Fitting a nanobody to a fungal cell wall protein

A phenylalanine sits at one edge of a helical surface on the antigenic cell wall galactomannoprotein of Conoideocrella luteorostrata. Around it lie leucines and isoleucines, with acidic side chains nearby. This surface was the target for a 114-residue nanobody, altered by one or two substitutions at a time. All structures and binding outcomes here were predicted by computer, and none was measured in the lab.

The target sequence was: MLVKSVLGAAVFAATALADLTSVNNALIKINKDIGSLNTTINGWDGQLFSAIPILAQSWGLEGTIKSGTKTADSSGPLNFDETLVIADSTADVAISAHSILANMVATKPKFDKIIVGTPFALGILKNLRNETAALATSIISKVPAELQPIAKELVGGIDADFAAAVKTYGG

The starting nanobody was: QVQLVESGGGLVQAEGSLRLSCLVSGDISIVLFMGWYRQAPGKQREFVARISALGRTKYADSVRGRFTISKDNSKKTLYLQMGSLQPEDTAVYYCRLLSDGSYWGQGTQVTVSS

Here is the predicted structure of the unmutated complex.
Amino acid sequence: MLVKSVLGAAVFAATALADLTSVNNALIKINKDIGSLNTTINGWDGQLFSAIPILAQSWGLEGTIKSGTKTADSSGPLNFDETLVIADSTADVAISAHSILANMVATKPKFDKIIVGTPFALGILKNLRNETAALATSIISKVPAELQPIAKELVGGIDADFAAAVKTYGG
Amino acid sequence: QVQLVESGGGLVQAEGSLRLSCLVSGDISIVLFMGWYRQAPGKQREFVARISALGRTKYADSVRGRFTISKDNSKKTLYLQMGSLQPEDTAVYYCRLLSDGSYWGQGTQVTVSS
Repeated sequence: MLVKSVLGAAVFAATALADLTSVNNALIKINKDIGSLNTTINGWDGQLFSAIPILAQSWGLEGTIKSGTKTADSSGPLNFDETLVIADSTADVAISAHSILANMVATKPKFDKIIVGTPFALGILKNLRNETAALATSIISKVPAELQPIAKELVGGIDADFAAAVKTYGG
Repeated sequence: QVQLVESGGGLVQAEGSLRLSCLVSGDISIVLFMGWYRQAPGKQREFVARISALGRTKYADSVRGRFTISKDNSKKTLYLQMGSLQPEDTAVYYCRLLSDGSYWGQGTQVTVSS
């Protein structure tokens, strides 16, 4: 009797902590991957073979976002205090996303000089936009209803930055 | 209705200091974070500093070490202490509140002369 009660309580508490920690860590990892990719783009000399790290890190970022969506889908509802932690990490992602998408827009002339560079970059941008939207939908579904409108507004800024970059690349 | 009113802007010499204030009025049930943004002529509005409901602060790299964000919940006031000001800091500074919506102030001009 007592052992079953203790085990049940421990499993329930561990699940709640894993939900917040897992979602927050996914956002932190996404933010770190964005920063790394942005540094790689800043250092790129515009030549074809030196673009390989940009491509590889873009695919890695897409995978990291997809993994974050699976993590968020698996999470239970977040309470208000847990949502404050997630909001802080989401704001960090929004700042980093703005920076890299502005940098992608500024870097378009270098992609234009590579055979199929611009269409390829456009495809990457569209894929990242779609995966980001999927992650956002999953996270928003886990926050308290009264906070969902402001969460949608914060995410909408990220999508607007994607839209501007996609438009610049011909989308 | 929520209103944000900035004050404390003005003209200052390079290496000088200013303290911006943002008074929040109206019914606010939820606060996620408050922050400062700035917009120089011909540029996009950019992030300057943020403080969360939990007290965590974040700063743009360009202002880290020179600017300090703080809040006084009892006075419903957000502050930005700006030190070591440079001409590049010249901008209209906006207060932002993220709560049950995103609210912005009308802005206060900061001009740093060389």

Residues are numbered sequentially along each chain, not by an antibody scheme. In the starting model, the nanobody's Ile30, Leu32, Ala53, Leu54 and Leu98 covered a nonpolar patch formed by the target's Phe80, Leu84, Leu147 and Ile150. Its Phe33 rested on target Ala91 and its Phe47 on target Ile95. Its Arg50, Arg56 and Lys58 made salt bridges in the region of target Asp88 and Asp92, while its Ser102 hydrogen-bonded to target Glu153. Every substitution was made in the nanobody and compared with the baseline, meaning the best design up to that point.

The first design changed Ser102 to Arg in CDR3. Taken alone, this variant was predicted to bind about as tightly as the baseline. Serine had hydrogen-bonded to target Glu153 through both backbone and side chain, and arginine replaced those bonds with a salt bridge to the same residue. The exchange appeared to be an even one, and the baseline kept its serine.

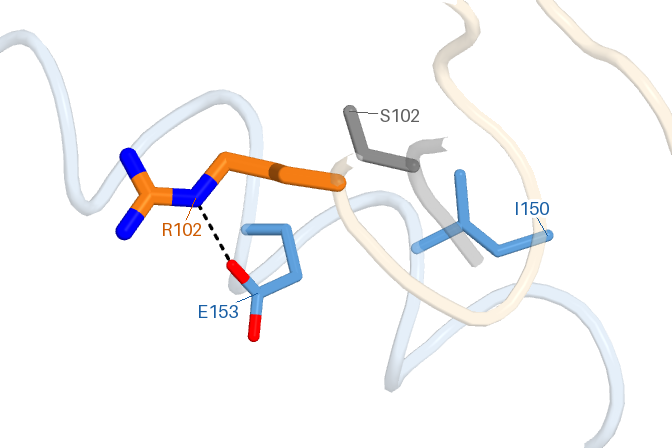
Ser102 to Arg beside target Ile150 and Glu153, with the old side chain in gray, the new one in orange and the target's residues in blue. Here and below, any dashes link polar atoms that lie close in one sampled model; the description keeps to bonds found in a majority of the models.

For Lys58 to Gln, in CDR2, the computed call was weakened binding. Lysine had formed a salt bridge with target Asp92, whereas the glutamine variant could not be placed on the target reliably. Glutamine can hydrogen-bond but has no charge, which suggested that charge mattered here. Lysine stayed.

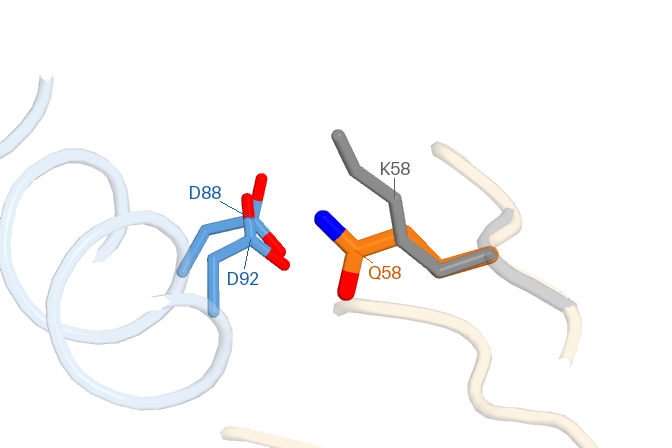
Lys58 to Gln, laid onto the earlier design's pose, near target Asp88 and Asp92.

The next design combined Lys58 to Arg with Asp100 to Glu. Predicted binding improved, and the pair entered the baseline. Arg58 kept the salt bridge to target Asp92 and also lay against that residue, as its broad, flat charged group is suited to do. Position 100, in CDR3, only grazed target Ile150 with either side chain. The contacts made arginine the likelier contributor, but the substitutions were not tested separately.

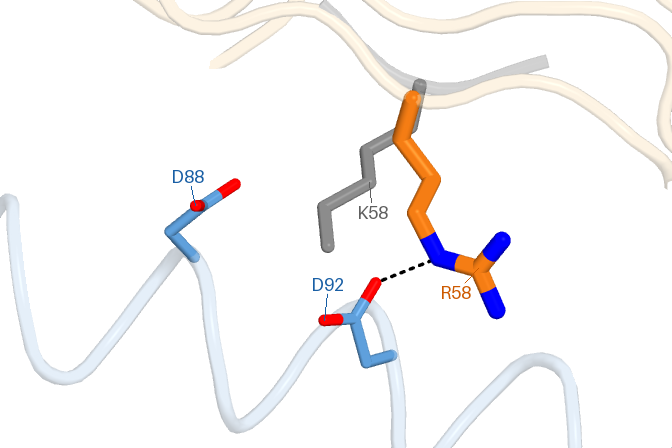
Lys58 to Arg near target Asp88 and Asp92.

The Leu32 to Pro mutant, altered in CDR1, was expected to bind less avidly than the baseline. Leucine had nestled against target Ala87 and Ile150, and with proline the model found no convincing arrangement of the complex. Proline has less reach and restricts the backbone, so lost packing or a distorted loop could have been responsible. Leucine was retained.

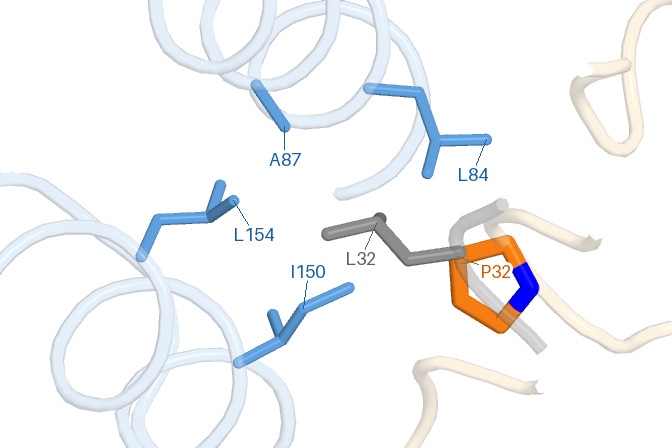
Leu32 to Pro among target Leu84, Ala87, Ile150 and Leu154.

The modelled outcome of Gly101 to Arg was a gain in binding, and it was carried forward. Like the glycine before it, this CDR3 arginine only brushed target Glu153, though neighboring Ser102 regained a hydrogen bond to that glutamate. A positive charge near an acidic surface may have helped, or replacing flexible glycine may have steadied the loop. No new salt bridge appeared to account for it.

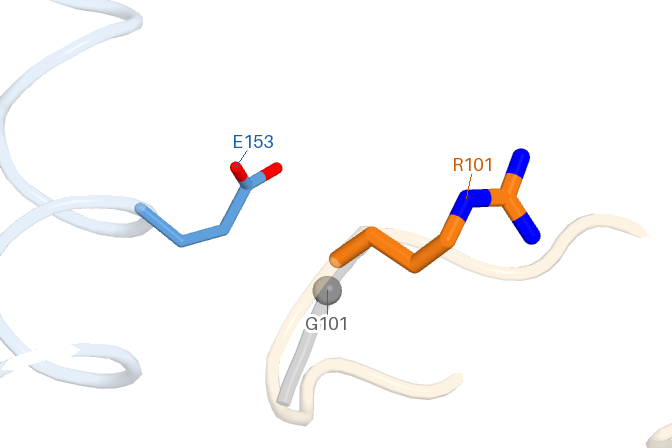
Gly101 to Arg beside target Glu153.

Taken together, Phe33 to Ile and Arg50 to Tyr were predicted to bind far less tightly than the baseline. Phe33 had covered target Ala87, Asp88 and Ala91. Arg50 had bridged to Asp88 and Asp92, hydrogen-bonded to the backbone of Asp88 and touched Ala91. The variant had no dependable binding geometry. Losing an aromatic ring and a central charge at once left the cause unresolved, and both substitutions were dropped.

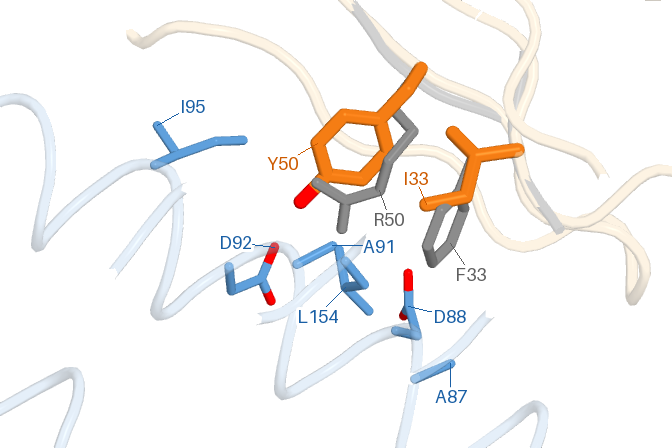
Phe33 to Ile and Arg50 to Tyr, laid onto the earlier design's pose, near target Ala87, Asp88, Ala91 and Asp92.

With Phe33 to Trp, the computed call was weaker binding than the baseline. The larger ring kept contact with target Ala91 but left Ala87 and Asp88. Elsewhere, nanobody Ile30 came away from target Ile150, Leu54 left target Leu84, and Leu98 shifted from target Glu153 toward Ile150. Tryptophan seemed too bulky to fit without unsettling its neighbors, and phenylalanine remained.

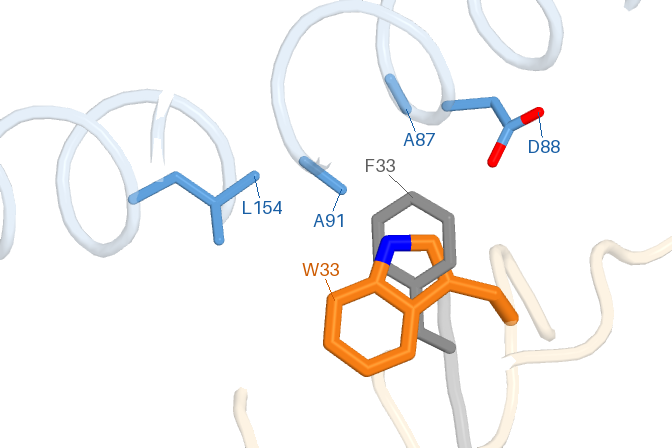
Phe33 to Trp near target Ala87, Asp88, Ala91 and Leu154.

After Arg58 to Tyr and Ser102 to Gly, predicted binding deteriorated sharply. The baseline had a salt bridge from Arg58 to target Asp92 and hydrogen bonds from Ser102 to target Glu153, but the variant yielded no trustworthy pose. The result fitted the earlier hint that position 58 needed a charge, although losing the serine hydroxyl could also have contributed. Neither change was kept.

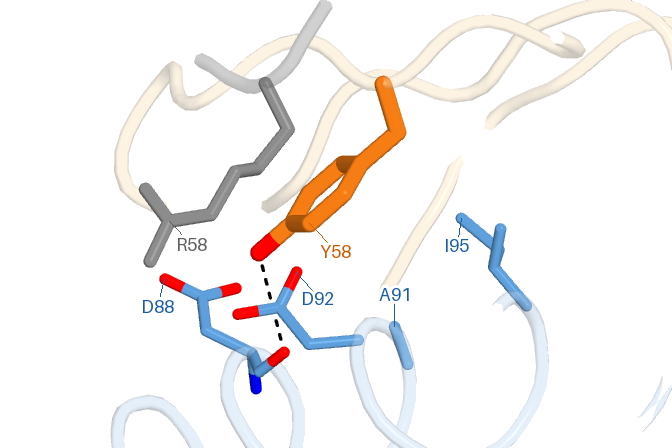
Arg58 to Tyr near target Asp88, Ala91, Asp92 and Ile95.

The Leu98 to Arg mutant was expected to bind less avidly than the baseline. In CDR3, leucine had leaned on target Glu153 and Leu154. Arginine kept those contacts, added a salt bridge to Glu153, and both touched Ile150 and hydrogen-bonded to its backbone. However, nanobody Ser102 lost a hydrogen bond to Glu153, and Phe33 slipped off target Ala87 and Asp88. The local gains apparently came at the expense of the wider fit, so leucine stayed.

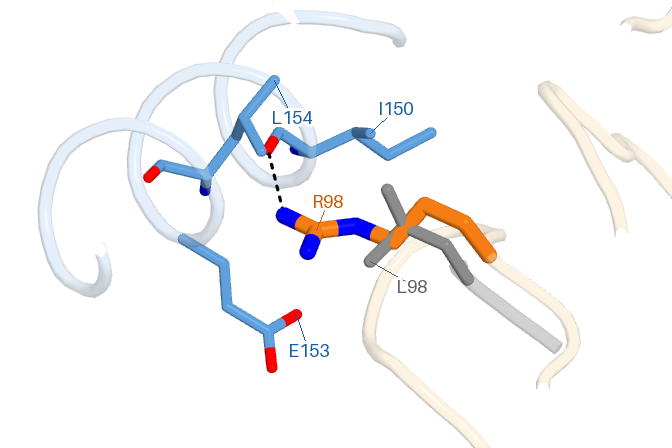
Leu98 to Arg among target Ile150, Glu153 and Leu154.

The modelled outcome of Ala53 to Leu, in CDR2, was a gain in binding. Alanine had reached only target Leu84, while leucine extended to Phe80 as well. The longer nonpolar side chain probably buried more of this greasy patch, and it became part of the baseline.

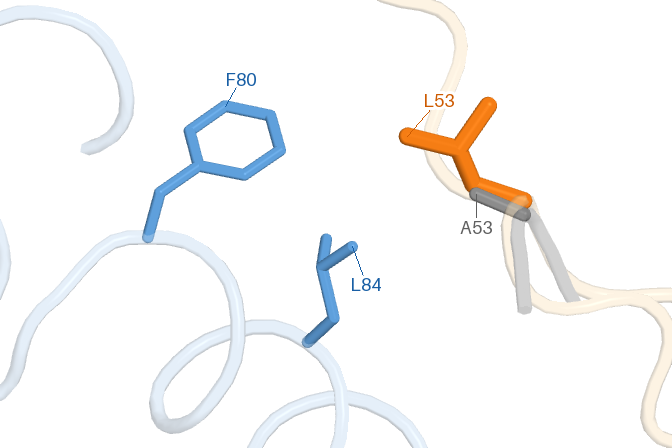
Ala53 to Leu beside target Phe80 and Leu84.

Taken alone, Arg50 to Phe was predicted to bind far less tightly than the baseline. Phenylalanine could supply neither arginine's salt bridges to target Asp88 and Asp92 nor its hydrogen bond to the Asp88 backbone, and no credible complex emerged. Losing Arg50 was thus damaging even with Phe33 intact, presumably because a ring could not satisfy the aspartates. Arginine was retained.

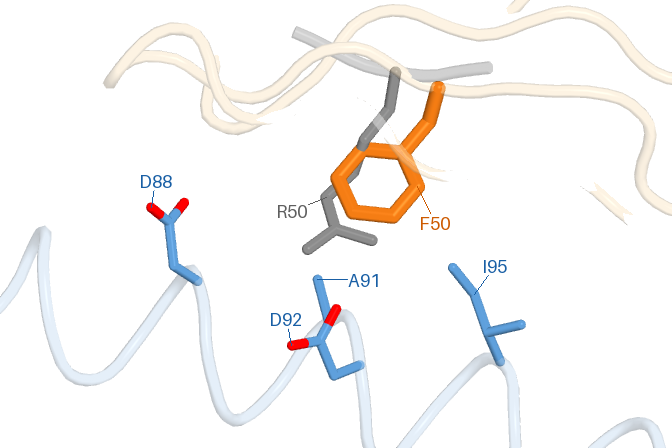
Arg50 to Phe near target Asp88, Ala91, Asp92 and Ile95.

For Leu32 to Phe with Leu54 to Ala, the computed call was greatly weakened binding. Phe32 kept leucine's contacts with target Ala87 and Ile150 and added Leu84. Meanwhile, Ala54 had no consistent hold on the target, where leucine had rested on Leu84. Crowding at position 32, a gap at position 54, or both could have explained the loss. The baseline was left as it was.

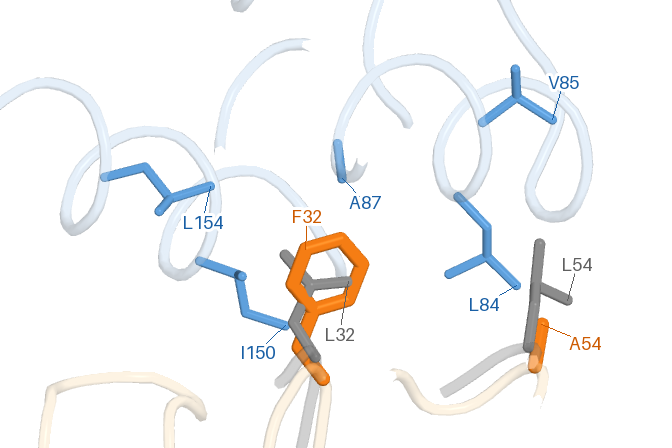
Leu32 to Phe and Leu54 to Ala near target Leu84, Val85, Ala87 and Ile150.

Predicted binding deteriorated after Leu53 to Thr. The shorter, more polar threonine did not maintain leucine's contacts with target Phe80 and Leu84, and nanobody Phe33 also drew away from target Ala87 and Asp88. Like the comparison with alanine, this suggested that position 53 benefited from nonpolar reach. Leucine remained.

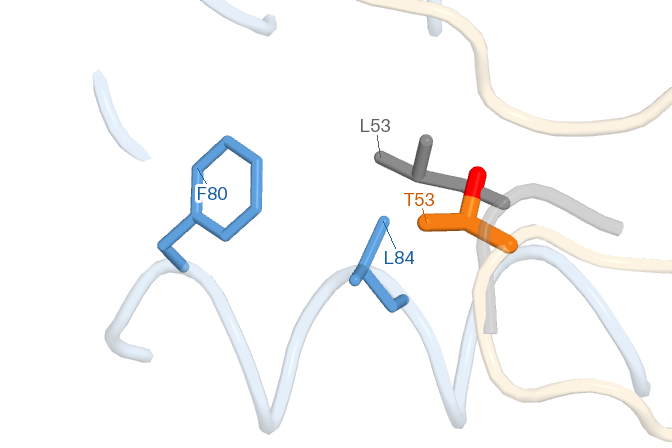
Leu53 to Thr beside target Phe80 and Leu84.

The Ile30 to Leu mutant was expected to bind much as the baseline did. Both isomers fitted against target Phe80, Leu147 and Ile150, so this CDR1 position seemed tolerant of either branching pattern. A hydrogen bond appeared between framework Gln44 and target His98 without a clear benefit, and the substitution was not adopted.

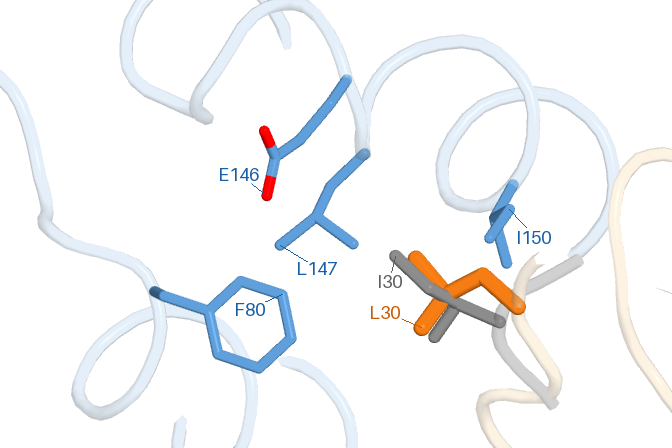
Ile30 to Leu among target Phe80, Glu146, Leu147 and Ile150.

The modelled outcome of Leu98 to Ser with Glu100 to Ala was a large loss of binding. Serine gave up leucine's contacts with target Glu153 and Leu154, while position 100 skimmed target Pro149, Ile150 and Glu153 both before and after. Lost packing at position 98 was the more plausible cause, though the pairing prevented a firm assignment. Both changes were discarded.

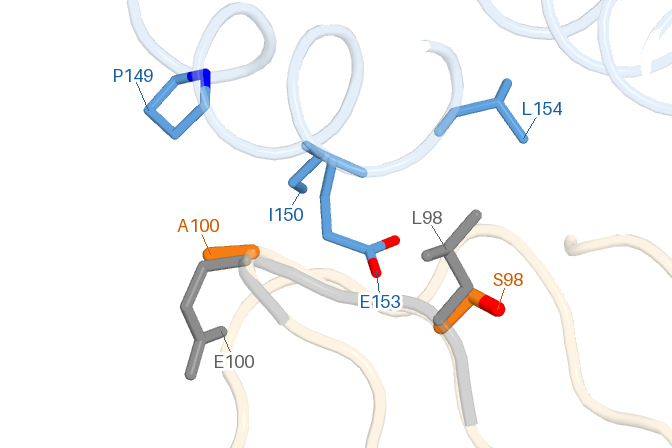
Leu98 to Ser and Glu100 to Ala near target Pro149, Ile150, Glu153 and Leu154.

Taken together, Ile30 to Leu and Leu54 to Pro were predicted to bind more tightly than the baseline, and both were kept. Position 30 still met target Phe80, Leu147 and Ile150, and position 54 still met Leu84. Because Leu30 alone had made no real difference, the gain pointed to proline, alone or in concert with it. The unchanged contacts did not explain why, but proline may have stiffened CDR2 while preserving the packing that alanine had lacked.

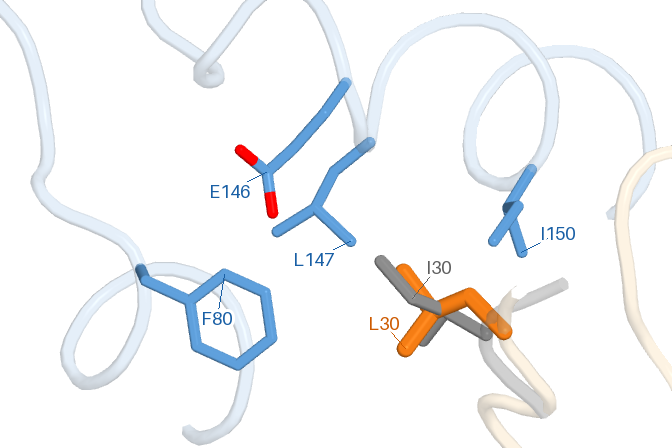
Ile30 to Leu among target Phe80, Glu146, Leu147 and Ile150.

That design was the best overall, with a confidently modelled interface and far better predicted binding than the start. It carried Leu30, Leu53, Pro54, Arg58, Glu100 and Arg101.

Its sequence was: QVQLVESGGGLVQAEGSLRLSCLVSGDISLVLFMGWYRQAPGKQREFVARISLPGRTRYADSVRGRFTISKDNSKKTLYLQMGSLQPEDTAVYYCRLLSERSYWGQGTQVTVSS

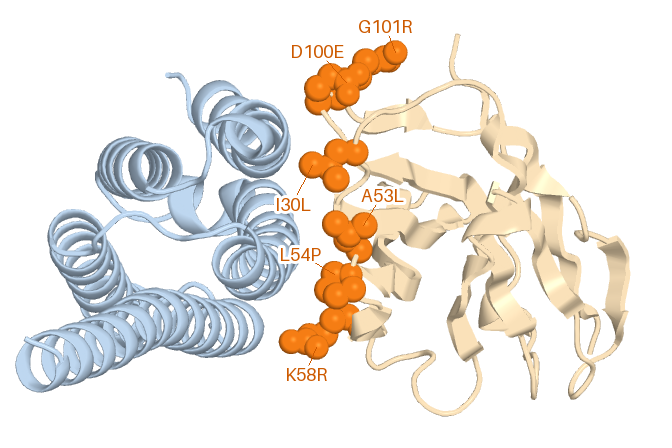
The whole final complex, with the target in pale blue, the nanobody in pale orange and the side chains that differ from the start as orange spheres.

The predictions favored a binder that met this target's aspartates with positive charge and covered its nonpolar patch without overfilling it. Target Asp88 and Asp92 called for arginine at nanobody position 50 and a basic residue at 58, with Arg56 also pairing with Asp88, although that position was never varied. The surface running from target Phe80 and Leu84 to Leu147, Ile150 and Leu154 suited leucine or isoleucine at 30, leucine at 32, 53 and 98, and proline at 54. Phenylalanine at 33 fitted over target Ala87 and Ala91, while serine at 102 hydrogen-bonded to target Glu153, with arginine favored beside it at 101. The predictions argued against uncharged residues at 50 or 58, proline at 32, tryptophan at 33, small polar residues at 53 or 98, and an added salt bridge at 98 that disturbed the surrounding fit.